# A nanobody against a DNA alkylation repair protein, variant by variant

Our target is a DNA alkylation repair protein from Pseudomonadota.

Here is its sequence: MKEANILTRKLINLFPEVEVRNTAKSILDSYGVESYEQEPVRVRLAIIKLSGSDIEELRKTTKAAKKDFRDILSWAEYPRQSIKWSFTNGLKNKKLAKKDRAEYKKWLNTY

And here is the nanobody we start from: QVQLQESGGGLVQPGGSLRLSCAASGFTFGNYVVSWVRQAPGEGREWVSAIMWSTGDTYYADSVKGRFTIARDNVKNTLYLLMDSLKSDDTAVYYCARYKGFYVREETVDIWGQGTQVTVSS

Computed backbone of the complex, before any changes:
């Protein structure tokens, strides 16, 4: 399933009222306007996963993504690995990373 | 407007138990990482335990593993720390903290509570 189609579906589900959804889309589209802001669809998916249906969280998370999109990807796609890394001084855990990836793929497919 | 409010601290003898509570107001814990951090007199802050609210996954510092249990109550929007087998070196002000993301570091805390004093003394 193409990520752009997934993003559209998730925005409809999270923001069923058109005016709120247009505001959310405007906020998300502010990511990816600078040449160094990479992978805009992937990052926008990560933003909405982290912020859910809360517009103010969406604003905060989009601003954070414009500052460093790699943190947003890490948190959304590998939340357990991100938390665990804080306690293991950077030691990765392949079992946690596999679980995180499986759950992110499931999240992509359930809305 | 958003706040974290700790309670449940007090004076207890070594080997005793306490339950700390942290209530959130102005937001739900939802998709946040939340933790307990403690600060002993004259010391820096020491991370104690964390929970990923959405999944319930828990994490503990080695110094408290097997003695402390972090728990959540979605209905009350409240975080708990159940402390058993308390020792004198557990004496500290205990804070709850909400993080901006999923990195659990002091610089990524965006909301601190005011703290609750735990004193373990014979």
């Amino acid at each position: 399933m193409k990520e752009a189609n997934i993003l559209t579906r998730k925005l409809i589900n999270l923001f069923p009222e058109v005016e709120v959804r247009n505001t959310a889309k405007s906020i998300l589209d502010s990511y990816g306007v600078e040449s160094y802001e990479q992978e805009p669809v992937r990052v926008r998916l990560a933003i909405i996963k982290l912020s859910g249906s809360d517009i103010e969280e969406l604003r905060k998370t989009t601003k954070a993504a414009k500052k460093d999109f790699r943190d947003i990807l890490s948190w959304a796609e590998y939340p357990r690995q991100s938390i665990k890394w804080s306690f293991t001084n950077g030691l990765k855990n392949k079992k946690l990373a596999k679980k995180d990836r499986a759950e992110y793929k499931k999240w992509l497919n359930t809305y | 407007q958003v706040q974290l409010q700790e309670s449940g601290g007090g004076l207890v003898q070594p080997g005793g138990s306490l339950r700390l509570s942290c209530a959130a107001s102005g937001f739900t814990f939802g998709n946040y990482v939340v933790s307990w951090v403690r600060q002993a007199p004259g010391e820096g802050r020491e991370w104690v335990s964390a929970i990923m609210w959405s999944t319930g996954d828990t994490y503990y510092a080695d110094s408290v593993k097997g003695r402390f249990t972090i728990a959540r109550d979605n209905v009350k929007n409240t975080l708990y720390l159940l402390m058993d087998s308390l020792k004198s070196d557990d004496t500290a002000v205990y804070y709850c903290a909400r993080y901006k993301g999923f990195y659990v570091r002091e610089e990524t805390v965006d909301i601190w509570g005011q703290g609750t004093q735990v004193t373990v003394s014979s």

The structures and binding outcomes that follow are all predictions, with no measured affinity behind them.

## Around the CDR loops

Let's begin with R105M, in the binder's CDR3, numbering residues straight along each chain. Predicted binding is reduced. The mutation swaps a positive charge for a flexible, nonpolar side chain, but the model cannot settle on a position for the nanobody with either one. We have no contacts to explain the result, and we keep the starting design.

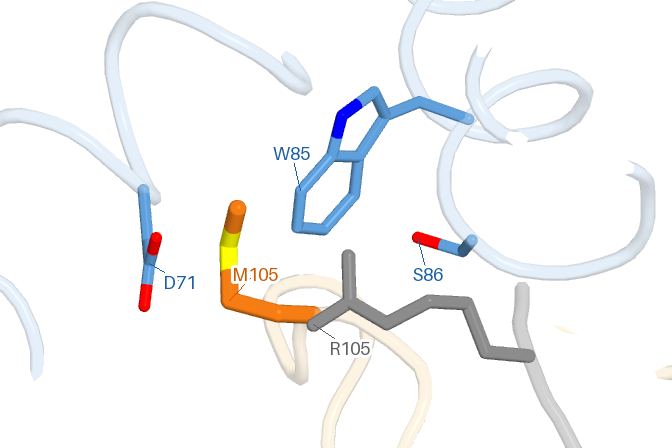
R105M near target D71, W85 and S86, with the old binder laid onto the new pose; the old side chain is gray, the new one orange and the target's residues blue. Each close-up shows one of several predicted models, with close polar atoms joined by dashes; the description keeps to bonds found in a majority of the models.

In CDR1 we try V33L, and it is computed to be unfavorable. Leucine is a carbon larger than valine and branches farther from the backbone. Whether that matters here we can't say, because the placement is uncertain before and after. V33 stays.

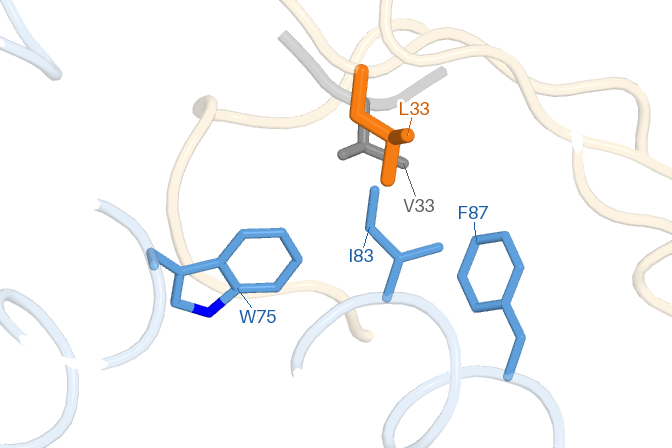
The binder's V33L mutation, with target W75, I83 and F87.

Back in CDR3, V104Y leaves predicted binding essentially unchanged. A small aliphatic side chain becomes a large aromatic one, yet there is still no dependable complex to inspect. We carry on with valine.

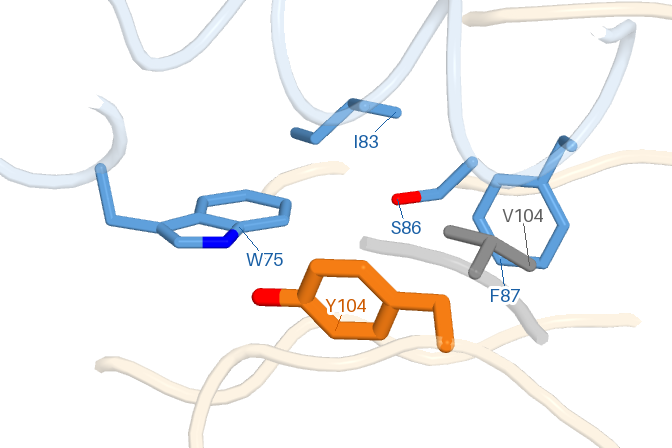
V104Y, shown with W75, I83, S86 and F87 of the target.

Next door, Y103L is predicted to be harmful. Leucine keeps some hydrophobic bulk while giving up the ring and its hydroxyl. Neither version is placed reliably, so we can't tie the loss to an interaction, and the tyrosine remains.

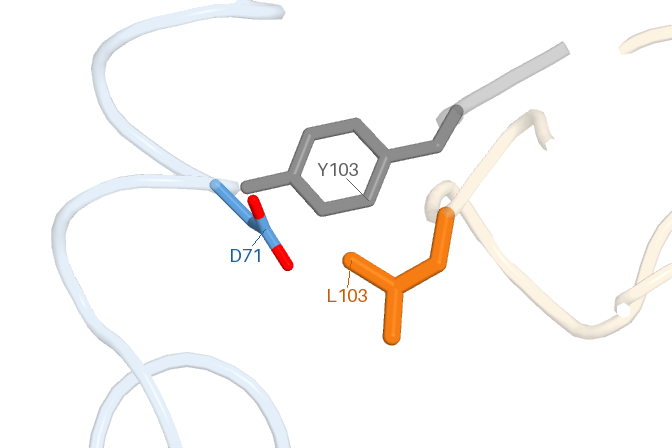
Y103L and target D71, with the old binder superimposed on the new pose.

With Y59R, in CDR2, the nanobody is less likely to bind, by the model. An aromatic surface gives way to a long, charged side chain, though again the geometry is too uncertain to tell us why that hurts. The starting sequence is still the best design so far.

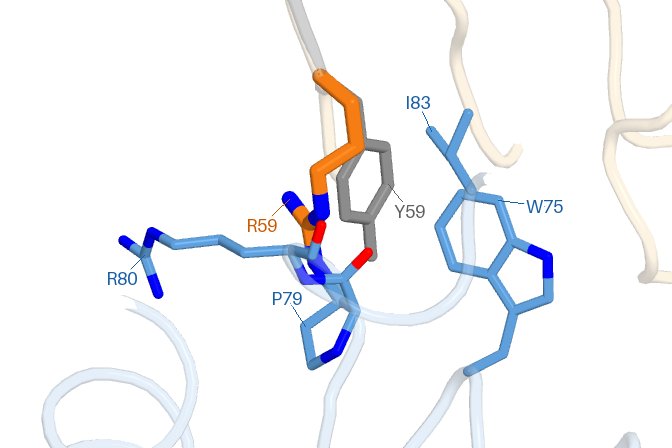
Y59R with target W75, P79, R80 and I83, the old binder overlaid on the new pose.

Now take F102Y, in CDR3. Predicted binding is improved, and for the first time the model places the nanobody with confidence. The binder's Y102 nestles among target L50, W75, P79 and I83, and its backbone makes a hydrogen bond to the backbone of I83.

That is a largely hydrophobic patch, a natural home for an aromatic ring. But notice that phenylalanine has a ring too, and the backbone hydrogen bond doesn't use the added hydroxyl. So the contacts show where tyrosine sits without explaining its advantage. We carry F102Y forward.

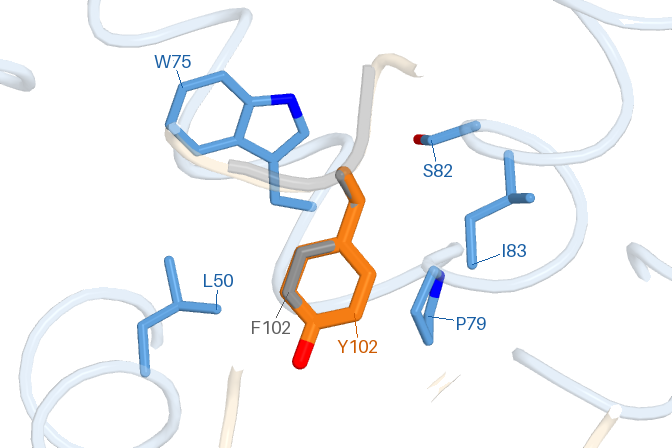
F102Y among target L50, W75, P79, S82 and I83.

On that background, the neighboring mutation Y103I is computed to be unfavorable. This time we can see what we give up: the binder's Y103 hydrogen-bonds to target D71 and lies against D71, W75 and S82. With isoleucine, the whole placement becomes uncertain again. A short, branched side chain probably cannot replace a broad ring with a polar tip, so we keep Y103.

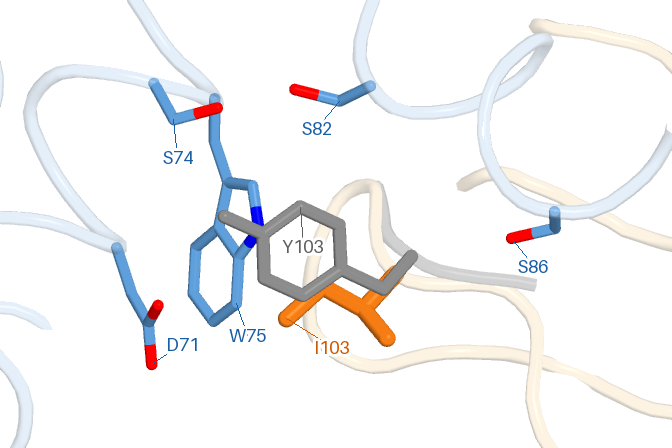
Y103I laid onto the earlier design's pose, with target D71, S74, W75, S82 and S86.

Over in CDR2, D57R reduces predicted binding. The binder's D57 forms a salt bridge with target R80, whereas the arginine variant has no trustworthy position on the target. The likely reason is that we have removed an attraction and put a positive charge where it would face another. We stay with aspartate.

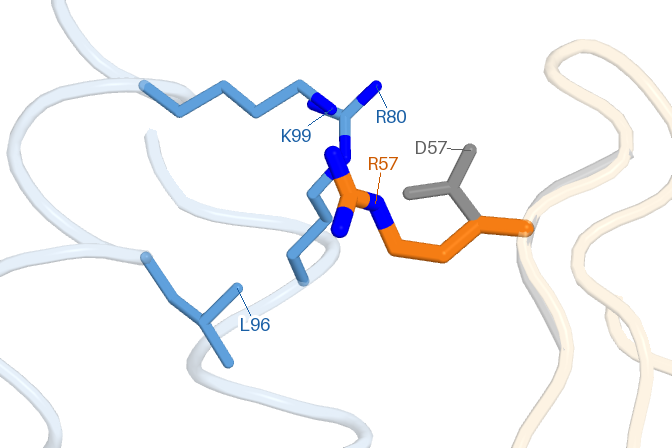
D57R overlaid on the earlier design's pose, alongside target R80, L96 and K99.

## CDR3 and the surface around target W75

We turn to K100F, in CDR3, and the modelled interface improves greatly. The lysine only grazes target W75. Phenylalanine rests against that tryptophan and also against target K60, T61 and A64. Elsewhere, the binder's D110 gains a salt bridge with K60.

Think about what this surface offers: a tryptophan ring, the methyl groups of threonine and alanine, and the hydrocarbon stem of a lysine. A nonpolar ring plausibly covers these better than a charged side chain does, and removing a positive charge near target K60 may help too. The best design so far now carries K100F and F102Y.

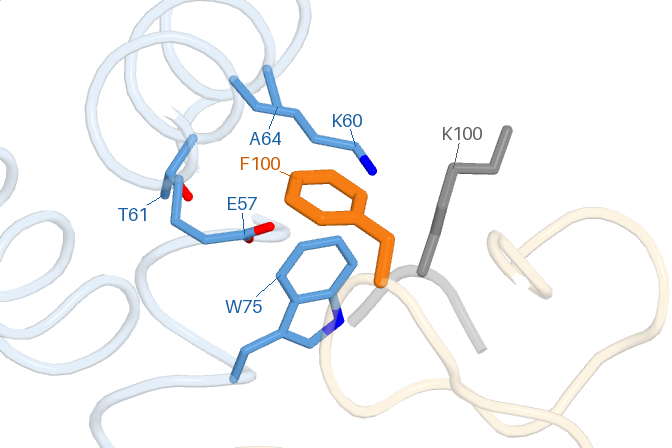
K100F with target E57, K60, T61, A64 and W75.

From there, Y103R is predicted to be harmful. Arginine makes a salt bridge with target D71 and still touches W75, which sounds promising. However, it loses the tyrosine's close packing with target D71 and S82. Complementary charge apparently does not make up for the fit of the ring, and we leave this variant behind.

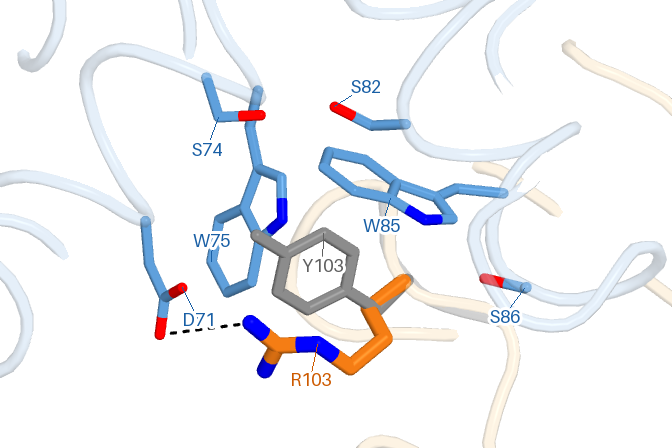
Y103R beside target D71, S74, W75, S82, W85 and S86.

With the opposite charge, Y103E, the modelled interface also deteriorates. Glutamate keeps contact with target W75, but loses the hydrogen bond to D71 and the packing against D71 and S82. It also sets a negative charge beside that aspartate, while the binder's K65 ends up near target K84, another pairing of like charges. We retain Y103. Leucine, isoleucine, arginine and glutamate all fall short of it, which suggests that this site favors a flat ring able to donate a hydrogen bond.

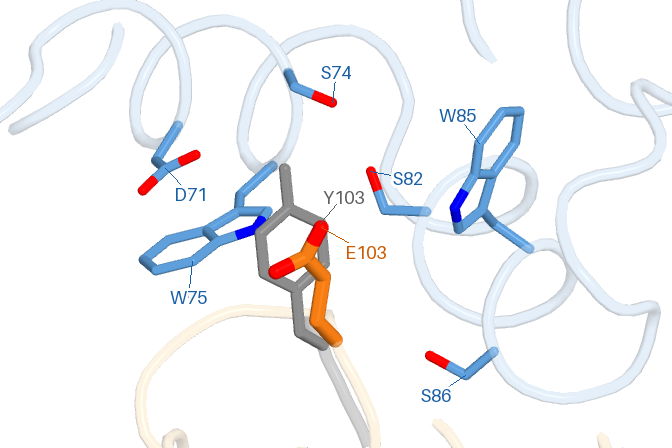
Y103E beside target D71, S74, W75, S82, W85 and S86.

## CDR2 and target R80

Moving to CDR2, we make T55Q, and predicted binding is about the same. Both threonine and glutamine merely brush target R80 and E103. The longer side chain finds nothing new to hold, as we might expect at the edge of an interface. The best design so far keeps T55.

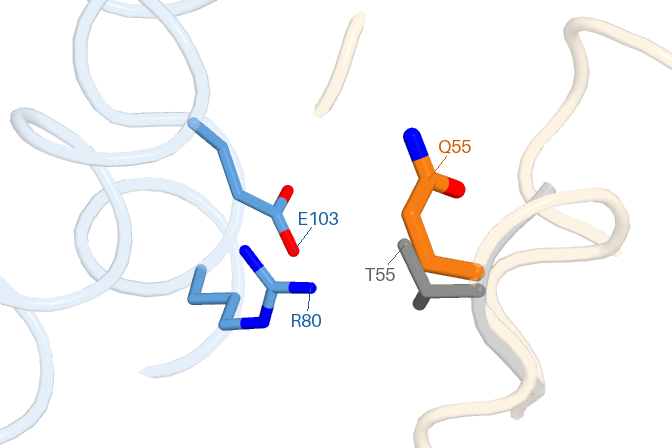
T55Q near the target's R80 and E103.

In the same loop, D57Y is computed to be unfavorable. In the current complex, the binder's D57 both leans against target R80 and forms a salt bridge with it. Tyrosine preserves the touch but not the charge pairing. Around it, binder A50 gains contact with target F87, while binder M52 loses contact with R80. Taken with D57R, this points to the negative charge as the useful feature, and D57 stays.

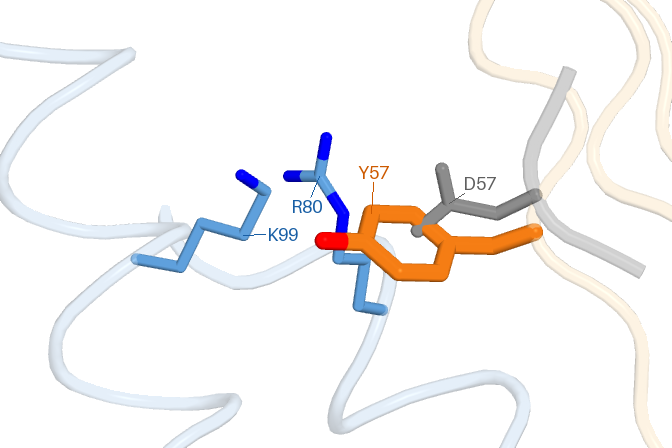
D57Y, drawn with target R80 and K99.

## CDR1, CDR3 and the surface near target L50 and E57

Our next mutation is G101F, in CDR3, and predicted binding is sharply reduced. Glycine hardly reaches target W75, and phenylalanine makes real contact with it. The binder's N31 even gains hydrogen bonds to the backbone of target K49 and L50, along with packing against L50.

But consider the neighbors. Binder F100 comes away from target T61 and A64, and binder Y102 loses its backbone hydrogen bond to I83. Glycine's small size or backbone freedom probably lets the rings on either side seat themselves, and the new contacts seem a poor exchange for that. We keep G101.

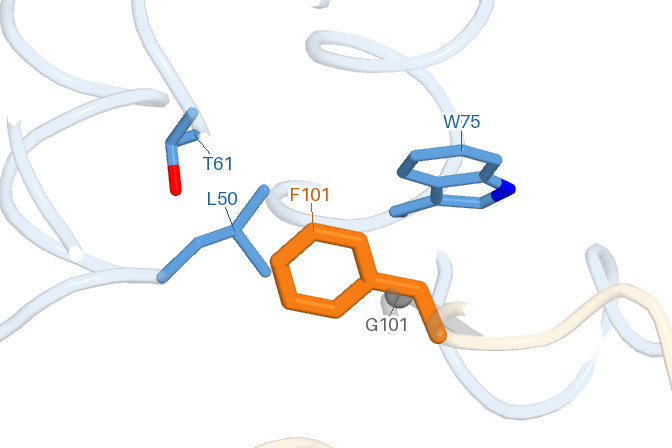
G101F with L50, T61 and W75 of the target.

In CDR1, N31M makes the nanobody less likely to bind, by the model. Asparagine has only glancing contact with target L50 and G52, and methionine just skims K49. Over in CDR2, binder D57 loses its packing against target R80. These small shifts don't clearly account for the outcome. N31 remains.

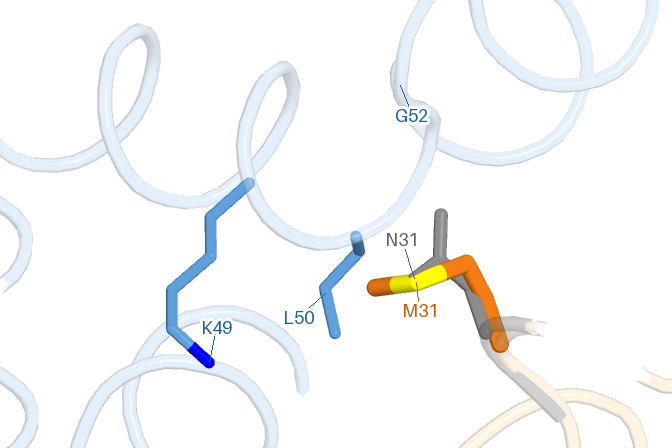
N31M near target K49, L50 and G52.

One position along, Y32H is predicted to be helpful. That may surprise you, because the binder's Y32 hydrogen-bonds to target E57 and lies against it, while the smaller histidine scarcely reaches it. We lose contacts and gain no evident replacement, so they leave this improvement unexplained. Y32H joins K100F and F102Y in the best design so far.

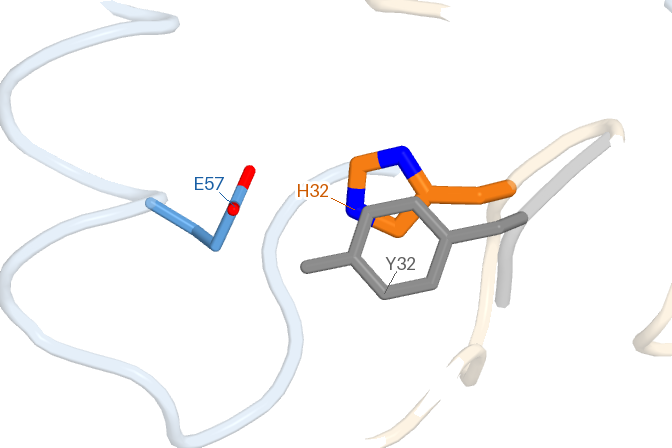
Y32H and the target's E57.

Returning to CDR3, we try Y102K, and the modelled interface deteriorates badly. Lysine still lies along target W75, P79 and I83, but contact with L50 is gone, and the backbone hydrogen bond moves from target I83 to K84. The binder's D110 also comes close to the like-charged target E57. A thin, charged chain probably fills this hydrophobic patch poorly and lets the loop shift. We keep Y102.

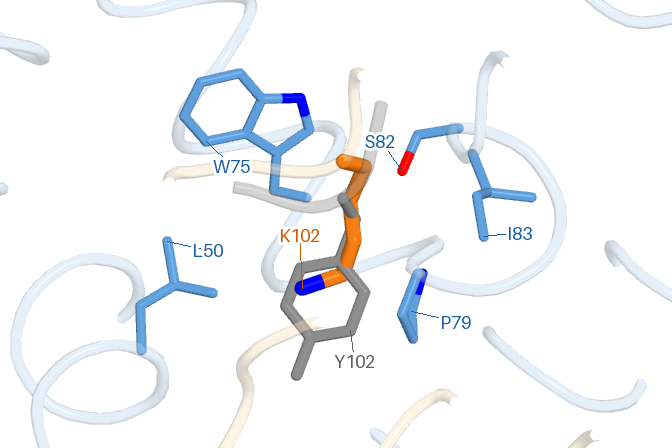
Y102K among target L50, W75, P79, S82 and I83.

## The interface as a whole

That leaves Y32H, K100F and F102Y in our best design overall. Its predicted binding is greatly improved over the start, and the model is confident about its interface.

Here is its sequence: QVQLQESGGGLVQPGGSLRLSCAASGFTFGNHVVSWVRQAPGEGREWVSAIMWSTGDTYYADSVKGRFTIARDNVKNTLYLLMDSLKSDDTAVYYCARYFGYYVREETVDIWGQGTQVTVSS

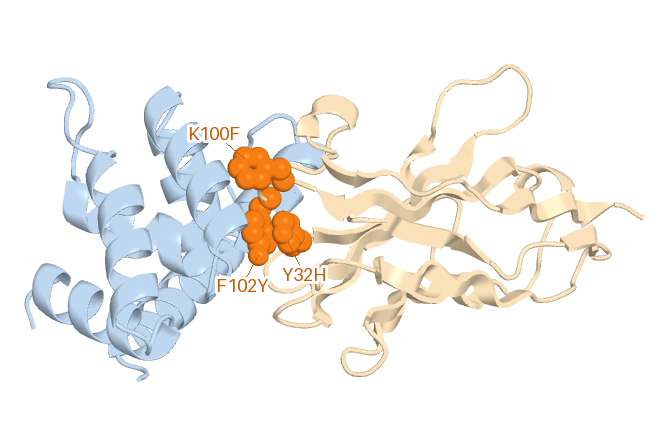
The whole final complex, with the target in pale blue, the binder in pale orange and the side chains that differ from the start as orange spheres.

So what does this target want from a binder? Above all, the predictions favor an aromatic CDR3 gathered around target W75. That means phenylalanine at binder position 100, reaching target K60, T61 and A64; tyrosine at 102, against target L50, P79 and I83; and tyrosine at 103, hydrogen-bonded to target D71. Between the rings, glycine at 101 fares much better than phenylalanine.

Around that core, the predictions favor a negative charge at binder position 57, facing target R80, and histidine over tyrosine at 32, for reasons that remain unclear. The modelled complex also has salt bridges from binder R98 to target E57 and from binder D110 to target K60, although R98 sits near the like-charged K60 and no variant tests either pair directly. Binder V33, M52, Y59 and V104 surround target I83, binder W47 and V104 cover target F87, binder R105 rests on target W85, and binder N31 hydrogen-bonds to the backbone of target K49.

As for what to avoid, the predictions argue against lysine at 100 or 102, charged or aliphatic replacements at 103, losing the acid at 57, and added bulk at 101, even where such a change brings a new contact of its own.